Reshaping a minibinder for a sea anemone AAA+ ATPase

The target, from an AAA+ ATPase domain-containing protein of Exaiptasia diaphana: MANLANGEWLKRNQNLLITGPTGCGKTYLACAIGNHACRQGLSVSYYRAPRLFEALTIAHANGTYQRLIKSIAKSKLLIIDDWGLDQLSSSHRTDLLEIMEDRHGSSCTLVTSQLPTIQWHESIGDPTLADAILDRLLHNAHKLPLN

The starting design, a 94-residue minibinder: QRADVERIRAILDELEKTDDKAELRRLMAELFRLVKRLFPDDDDPDYRPFRFAYQYFTSSFGPGSSSSDEALPILKFFVEFMRDGLRSFAERLA

Co-folded model of the target and the binder:
Amino acid sequence: MANLANGEWLKRNQNLLITGPTGCGKTYLACAIGNHACRQGLSVSYYRAPRLFEALTIAHANGTYQRLIKSIAKSKLLIIDDWGLDQLSSSHRTDLLEIMEDRHGSSCTLVTSQLPTIQWHESIGDPTLADAILDRLLHNAHKLPLN
Amino acid sequence: QRADVERIRAILDELEKTDDKAELRRLMAELFRLVKRLFPDDDDPDYRPFRFAYQYFTSSFGPGSSSSDEALPILKFFVEFMRDGLRSFAERLA
């Protein structure tokens, strides 16, 4: 908790995983953290998970995928809110892996979810892609379970 | 430029008072039209607080969006964040 408050995880390119039941304040906390990062001059991108995957689907269809991926890669902090309600399509798993690869070691990803992290592998679906995605997302990640 | 800043401030004041989703959508649309006129470069540091707020809004209040009970209080939080960013920008114009 003290390390999160002083912002060292942002400087170290670490990820933050906020879990807890619906309505416990995960979105509030994520947005407050994003606000703080913006005030420090860091770029922040925010997506609710279903809207991110919808945007990726549209970007593939209209030829703007590389522009969207580049924009996501440039953000120092990417917030993915409300992760894990539906199993991902094959295309979305591949897109998510590309996002995580681009960001690994160079930027920070904050994920909120009502699912405990132990359930995320099954939620992703494909064991090989789930392993690859979670290796990047969970590596040196800070976990913050809320009640 | 000064007119746009003053209009954006007035819209932020209205957003603080308004709870109606249709009104919020209309005000946010006008706001971001003016904000983009003021900050046309997506990479402008002065645009960053507005860009974050816009991404939250479109995810939570856009067409076809299902908003939670949290969405309105969080939007009001973003209104204050945008107001602070606008104030800082306006001070540098003087």

The site combined a target helix, running through T27, C31, N35 and R39, with a neighboring strand around V44 to Y46. The binder's helix 3 lay along the strand, with F52 reaching across to the target helix, while its helix 4 met that helix through I74, F77, F78, F81 and D84. Both chains had an R48 and an R51, so their owners are specified throughout.

Every structure and binding effect described here was predicted by computation, not measured. Each step added mutations to the baseline, the best design up to that point.

1. F78Q+D84E was predicted to improve binding. On helix 4, Q78 kept the phenylalanine's contact with target C31 and added a hydrogen bond to target N35. The longer E84 preserved the salt bridge to target R39 and also rested against that side chain. Either gain could have mattered, and both mutations entered the baseline.

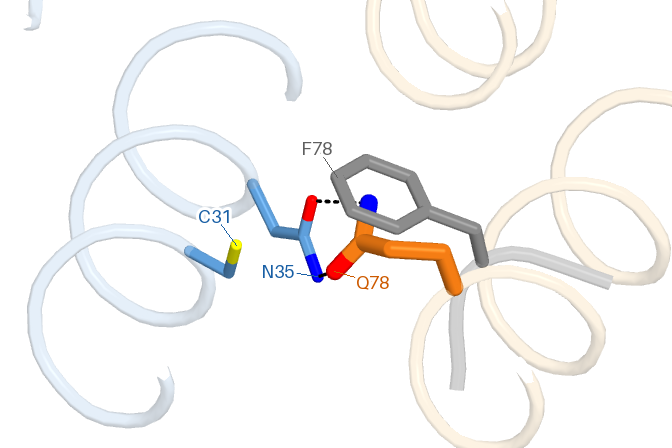
F78Q beside target C31 and N35, with the old side chain gray, the new one orange and target residues blue. Dashes in these pictures mark polar contacts in a single prediction; a bond that most other predictions lack is treated as absent in the text.

2. I74F+E84Q scored far below the baseline. F74 touched target T27 and Y28 as isoleucine had, so its bulk bought nothing evident. Q84 traded the salt bridge with target R39 for a neutral hydrogen bond, and binder F77 and F81 lost touch with target C31 and C38, respectively. The missing charge, the larger ring or both may have unsettled helix 4.

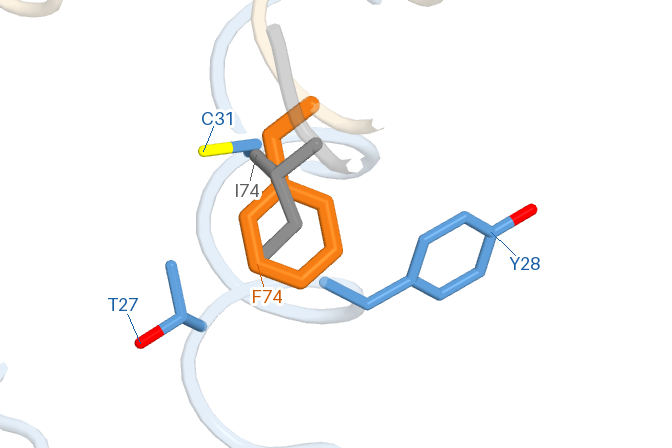
I74F with target T27, Y28 and C31.

3. The calculation strongly disfavored F52M+F81N. Methionine still reached the target helix and V44, but gave up the ring's contacts with target Y46 and I79. N81 hydrogen-bonded to target R39 while losing C38. A flexible chain and a small amide probably covered this surface less well than the phenylalanines, though their separate costs were unknown.

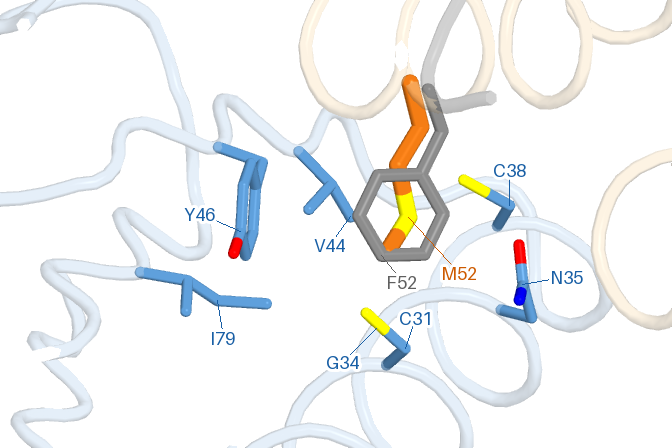
F52M among target C31, G34, N35, C38, V44, Y46 and I79.

4. F77Y+E84Q was predicted to bind much worse. Tyrosine stayed against target Y28 and A32 but lost C31, and its hydroxyl found no hydrogen bond on the target. Q84 again gave up the salt bridge to target R39, while binder F52 and F81 both slipped off target C38. Sharing E84Q with step 2 made the lost charge a suspect without clearing the tyrosine.

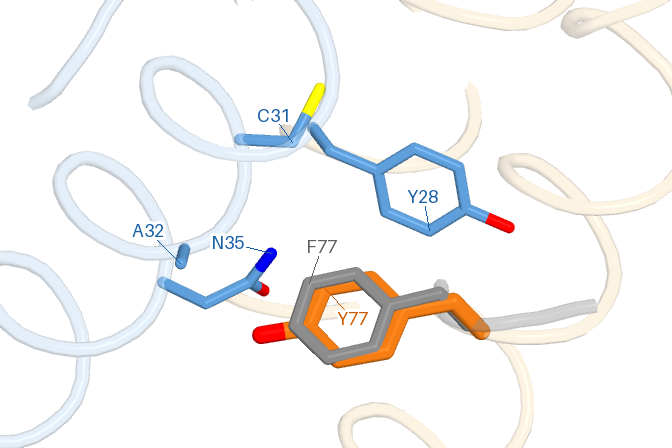
F77Y with target Y28, C31, A32 and N35.

5. With S59I+F77W, the design scored far below the baseline. The calculation could not place the binder reliably, so there were no new contacts to read. Serine had hydrogen-bonded with target R48 from helix 3, which an isoleucine side chain cannot do, and tryptophan may have been too large for F77's place against target Y28, C31 and A32. Both explanations remained guesses.

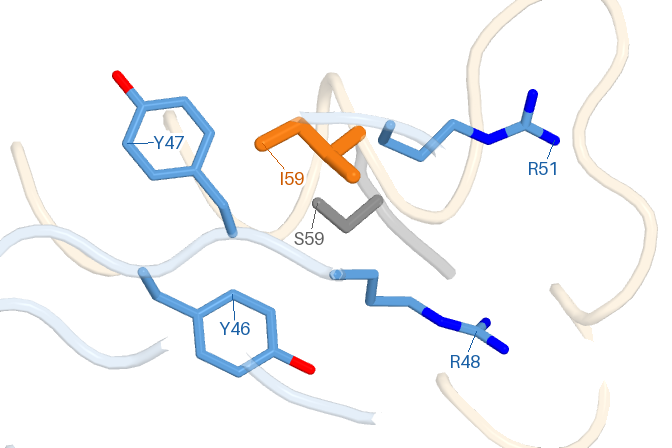
S59I with target Y46, Y47, R48 and R51.

6. S65D+E84L was predicted to impair binding. In the binder loop after helix 3, S65 had hydrogen-bonded to target R51, whereas aspartate found no lasting partner in this model. Leucine could lean on target R39 but could not pair with its charge. As in step 4, binder F52 and F81 lost target C38.

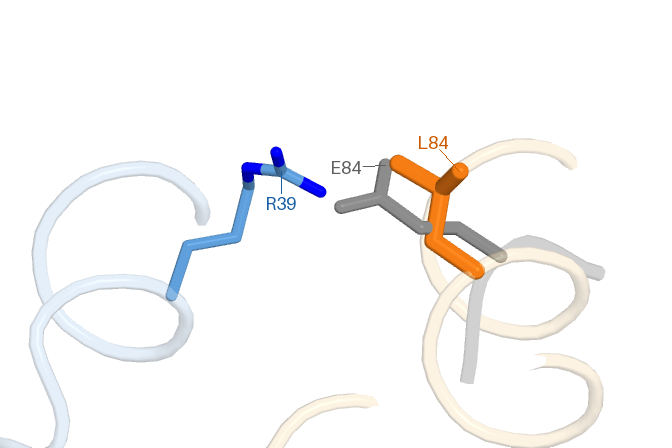
E84L beside target R39.

7. Q1M+S59N was favored by the calculation. Residue 1 had no stable contact with the target in either form. N59, however, hydrogen-bonded to the backbone of target Y46 as well as R48, and extended the serine's contacts to target Y47 and R51. An amide can both donate and accept hydrogen bonds, which suits an exposed strand edge, so S59N was the likelier cause. Although binder R48 and E84 lost some packing, the pair joined the baseline.

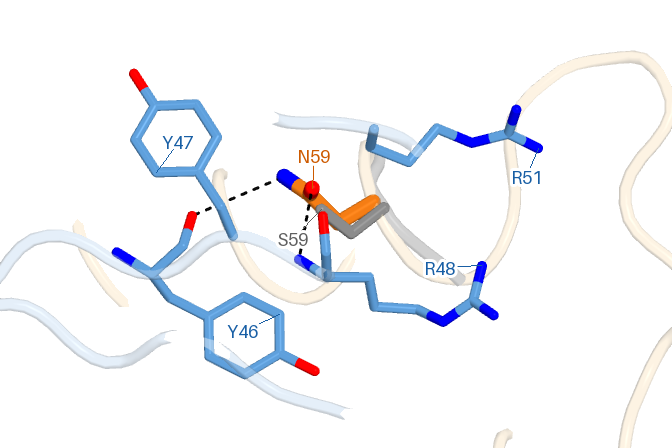
S59N with target Y46, Y47, R48 and R51.

8. R48Q+S65D left predicted binding about the same. On helix 3, binder R48 had hydrogen-bonded to the backbone of target G41 and lain against L42 and S43; glutamine touched target C38 and S43 instead. This time D65 formed salt bridges with target R48 and R51. A gain may have offset a loss, or neither mattered much. The baseline stayed as it was.

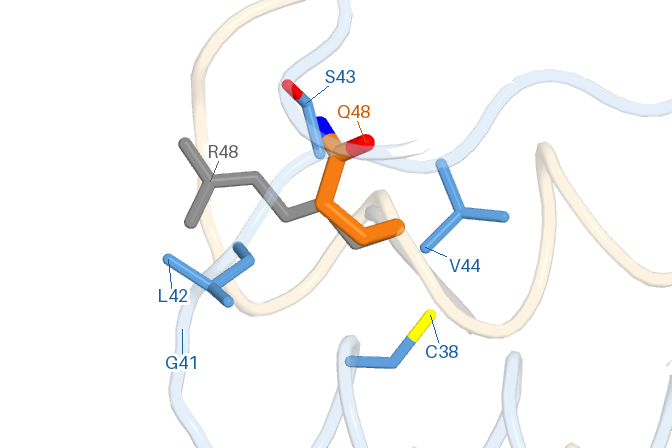
Binder R48Q with target C38, G41, L42, S43 and V44.

9. Y56F+S60R scored level with the baseline and was not kept. F56 retained the contacts with target C31 and Y46, suggesting that the ring mattered more than the hydroxyl. Where S60 had only grazed the target, arginine hydrogen-bonded to its T27 and Y46 and formed salt bridges with its D81 and D82. It also came close to the positive target R48, which may have canceled the benefit.

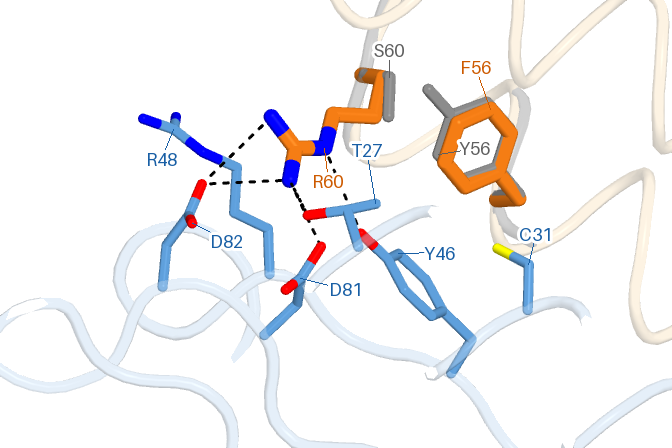
S60R and Y56F with target T27, C31, Y46, R48, D81 and D82.

10. The calculation neither favored nor disfavored P45K+S60R. Binder position 45, early in helix 3, made no lasting target contact as proline or lysine. R60 repeated its polar contacts and its close approach to target R48. With a partner mutation away from the interface, this suggested more directly that R60 offered little net gain.

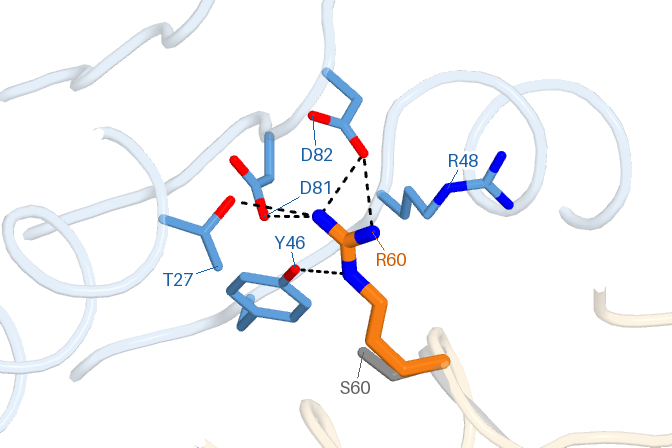
S60R with target T27, Y46, R48, D81 and D82.

11. F81Y+E84K was predicted to diminish binding sharply. Y81 gained a hydrogen bond to target H36 but lost C38, and binder Q78 came away from target C31. Lysine replaced the acid facing target R39 with a like charge and hardly reached the arginine. The charge reversal was a plausible culprit, although the tyrosine may have contributed.

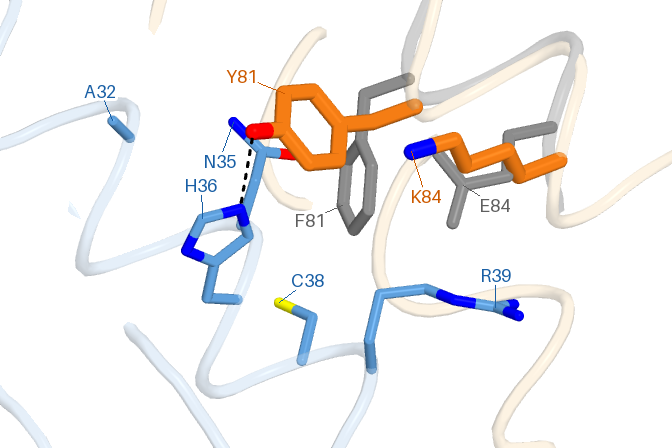
F81Y and E84K with target A32, N35, H36, C38 and R39.

12. S60R+S65D was predicted to bind about as well as the baseline. R60 again paired with target D81 and D82, and D65 with target R48 and R51, yet the design was not carried forward. Exposed charges give up favorable interactions with water when they pair, which may be why these salt bridges added so little.

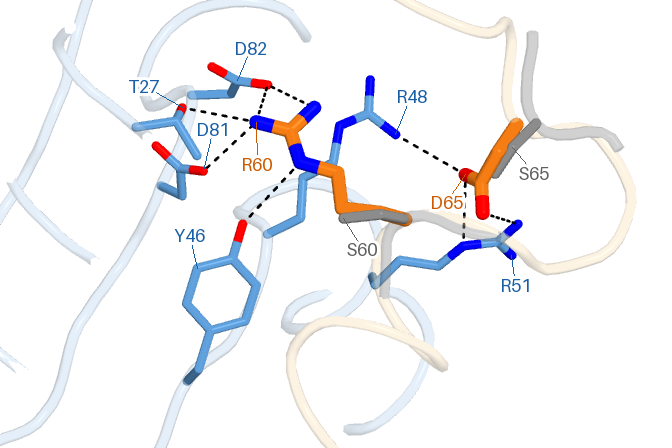
S60R and S65D with target T27, Y46, R48, R51, D81 and D82.

13. G64D+E84I was heavily disfavored by the calculation. Loop position 64 only brushed target R51 before and after, whereas I84 lost hold of target R39 altogether, and binder Q78 lost target C31. Removing the acid at 84 had again accompanied a decline, though replacing a flexible glycine could also have strained the loop.

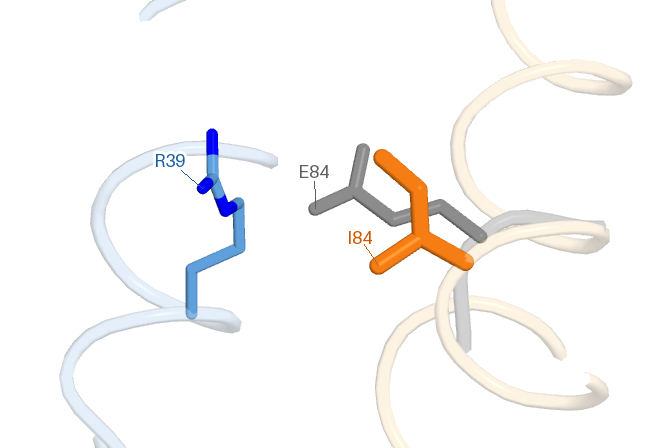
E84I with target R39.

14. R48E+S65F scored below the baseline. Binder E48 touched target C38 but lost the arginine's contacts with target G41, L42 and S43; its side chain could not donate a hydrogen bond to a backbone carbonyl. F65 gave up the serine's bond to target R51, and binder R51 lost its bond to target S45. Together, these polar losses plausibly explained the drop.

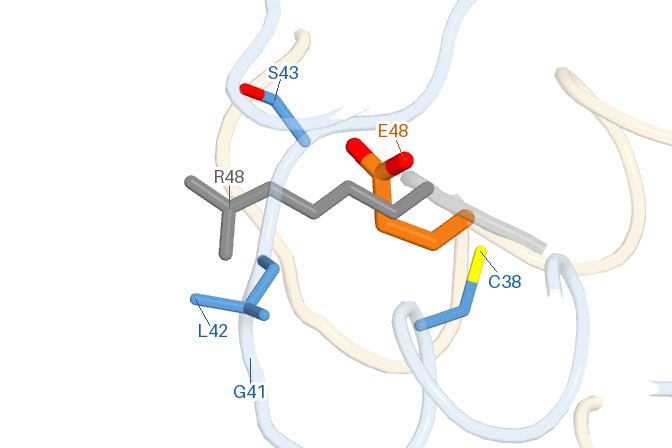
Binder R48E with target C38, G41, L42 and S43.

15. R48Q+Q78N was predicted to impair binding severely. Binder Q48 touched only target C38. N78, a methylene shorter than glutamine, kept the hydrogen bond to target N35 but no longer reached C31, and binder F81 lost target C38. Because R48Q had been tolerated in step 8, the shortening looked more responsible, unless D65 had masked a cost there.

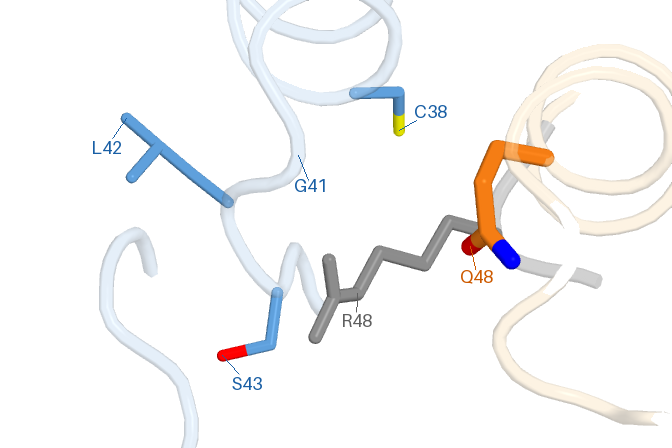
Binder R48Q with target C38, G41, L42 and S43.

16. The design carrying R51F+N59D was predicted to bind far worse. Binder R51 had hydrogen-bonded to target S45 and the backbone of V44, bonds that phenylalanine could not make. D59 kept a bond to the backbone of target R48 but lost Y46 and Y47, perhaps for want of the amide's donor group. Helix 4 loosened too, with binder F77 and Q78 leaving target C31 and F81 leaving C38.

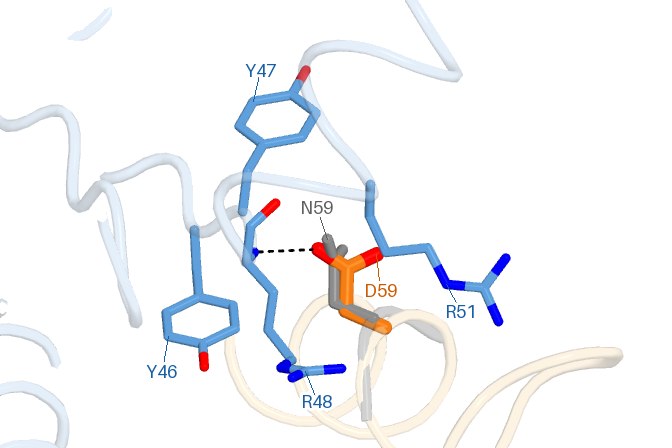
N59D with target Y46, Y47, R48 and R51.

17. D43W+R51L was disfavored by the calculation. Binder loop residue D43 had been only marginally in touch with target K74, and tryptophan found no firm contact. L51 lost the arginine's hydrogen bonds to target V44 and S45, while binder Q78 lost its bond to target N35. As in step 16, a nonpolar residue at 51 seemed a poor match for the strand's polar groups.

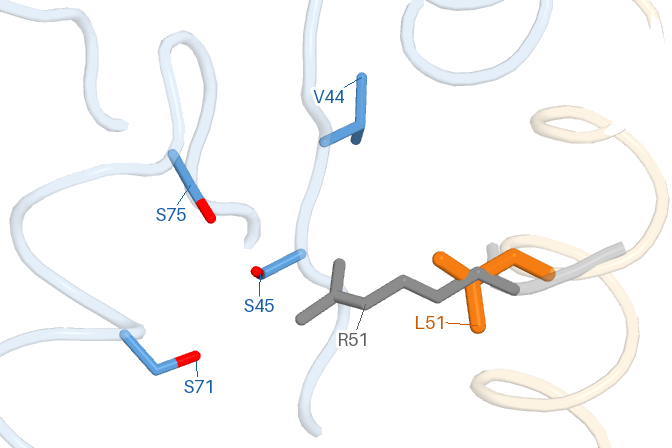
Binder R51L with target V44, S45, S71 and S75.

18. S60G+F77E scored well below the baseline, a large drop. Position 60 stayed at the fringe of the interface, though glycine can weaken a helix, and neighboring N59 rearranged its bonding to target R48. E77 lost target C31 and A32 and scarcely met Y28. Putting a charge against this largely nonpolar patch was probably the greater cost.

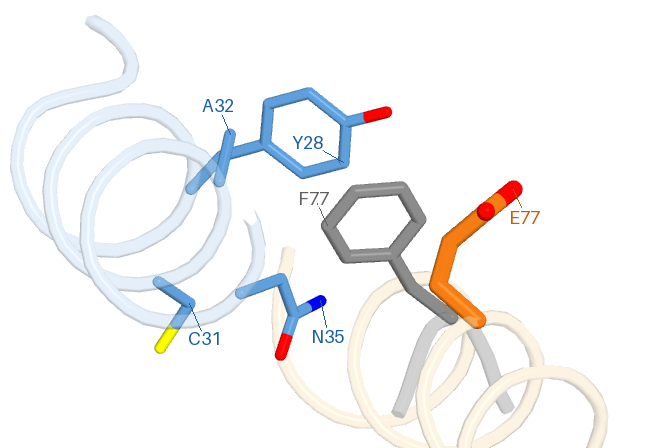
F77E with target Y28, C31, A32 and N35.

The best design came from step 7 and carried Q1M+S59N+F78Q+D84E. It was predicted to bind far better than the start, with a confidently modeled interface.

The final sequence: MRADVERIRAILDELEKTDDKAELRRLMAELFRLVKRLFPDDDDPDYRPFRFAYQYFTNSFGPGSSSSDEALPILKFQVEFMREGLRSFAERLA

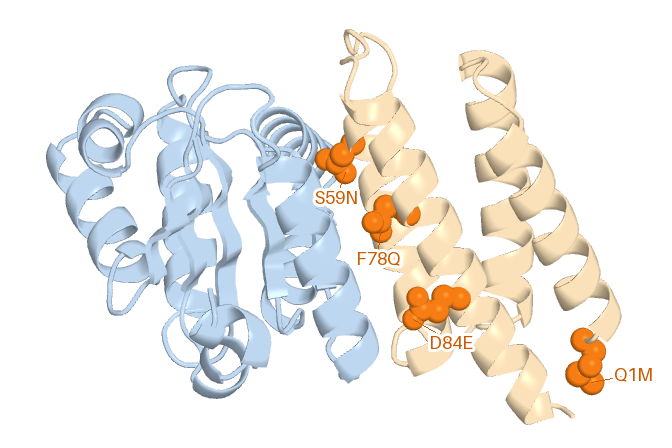
The final complex, with the target pale blue, the binder pale orange and side chains that differ from the start shown as orange spheres.

Since mutations always came in pairs, the preferences at individual positions were inferences. Along the target helix, the predictions favored a nonpolar core of binder I74 and phenylalanines at 52, 77 and 81, with an aromatic ring at 56 against target C31 and Y46. Beside that core, they favored glutamine at 78, long enough to reach both target C31 and N35, and glutamate at 84, opposite target R39. Every design without an acid at 84 scored below its baseline.

Along the target strand, the predictions favored hydrogen bonds to the backbone from binder R51 and N59, with the unaltered Q55 bonding between them. Binder R48 and S65 supplied polar contacts at the margins and appeared more negotiable, while extra salt bridges from 60 and 65 brought no net predicted gain. The calculations argued against enlarging the core residues or making them more polar, shortening Q78, removing the charge at 84, and putting nonpolar side chains where the target's backbone offered hydrogen bonds.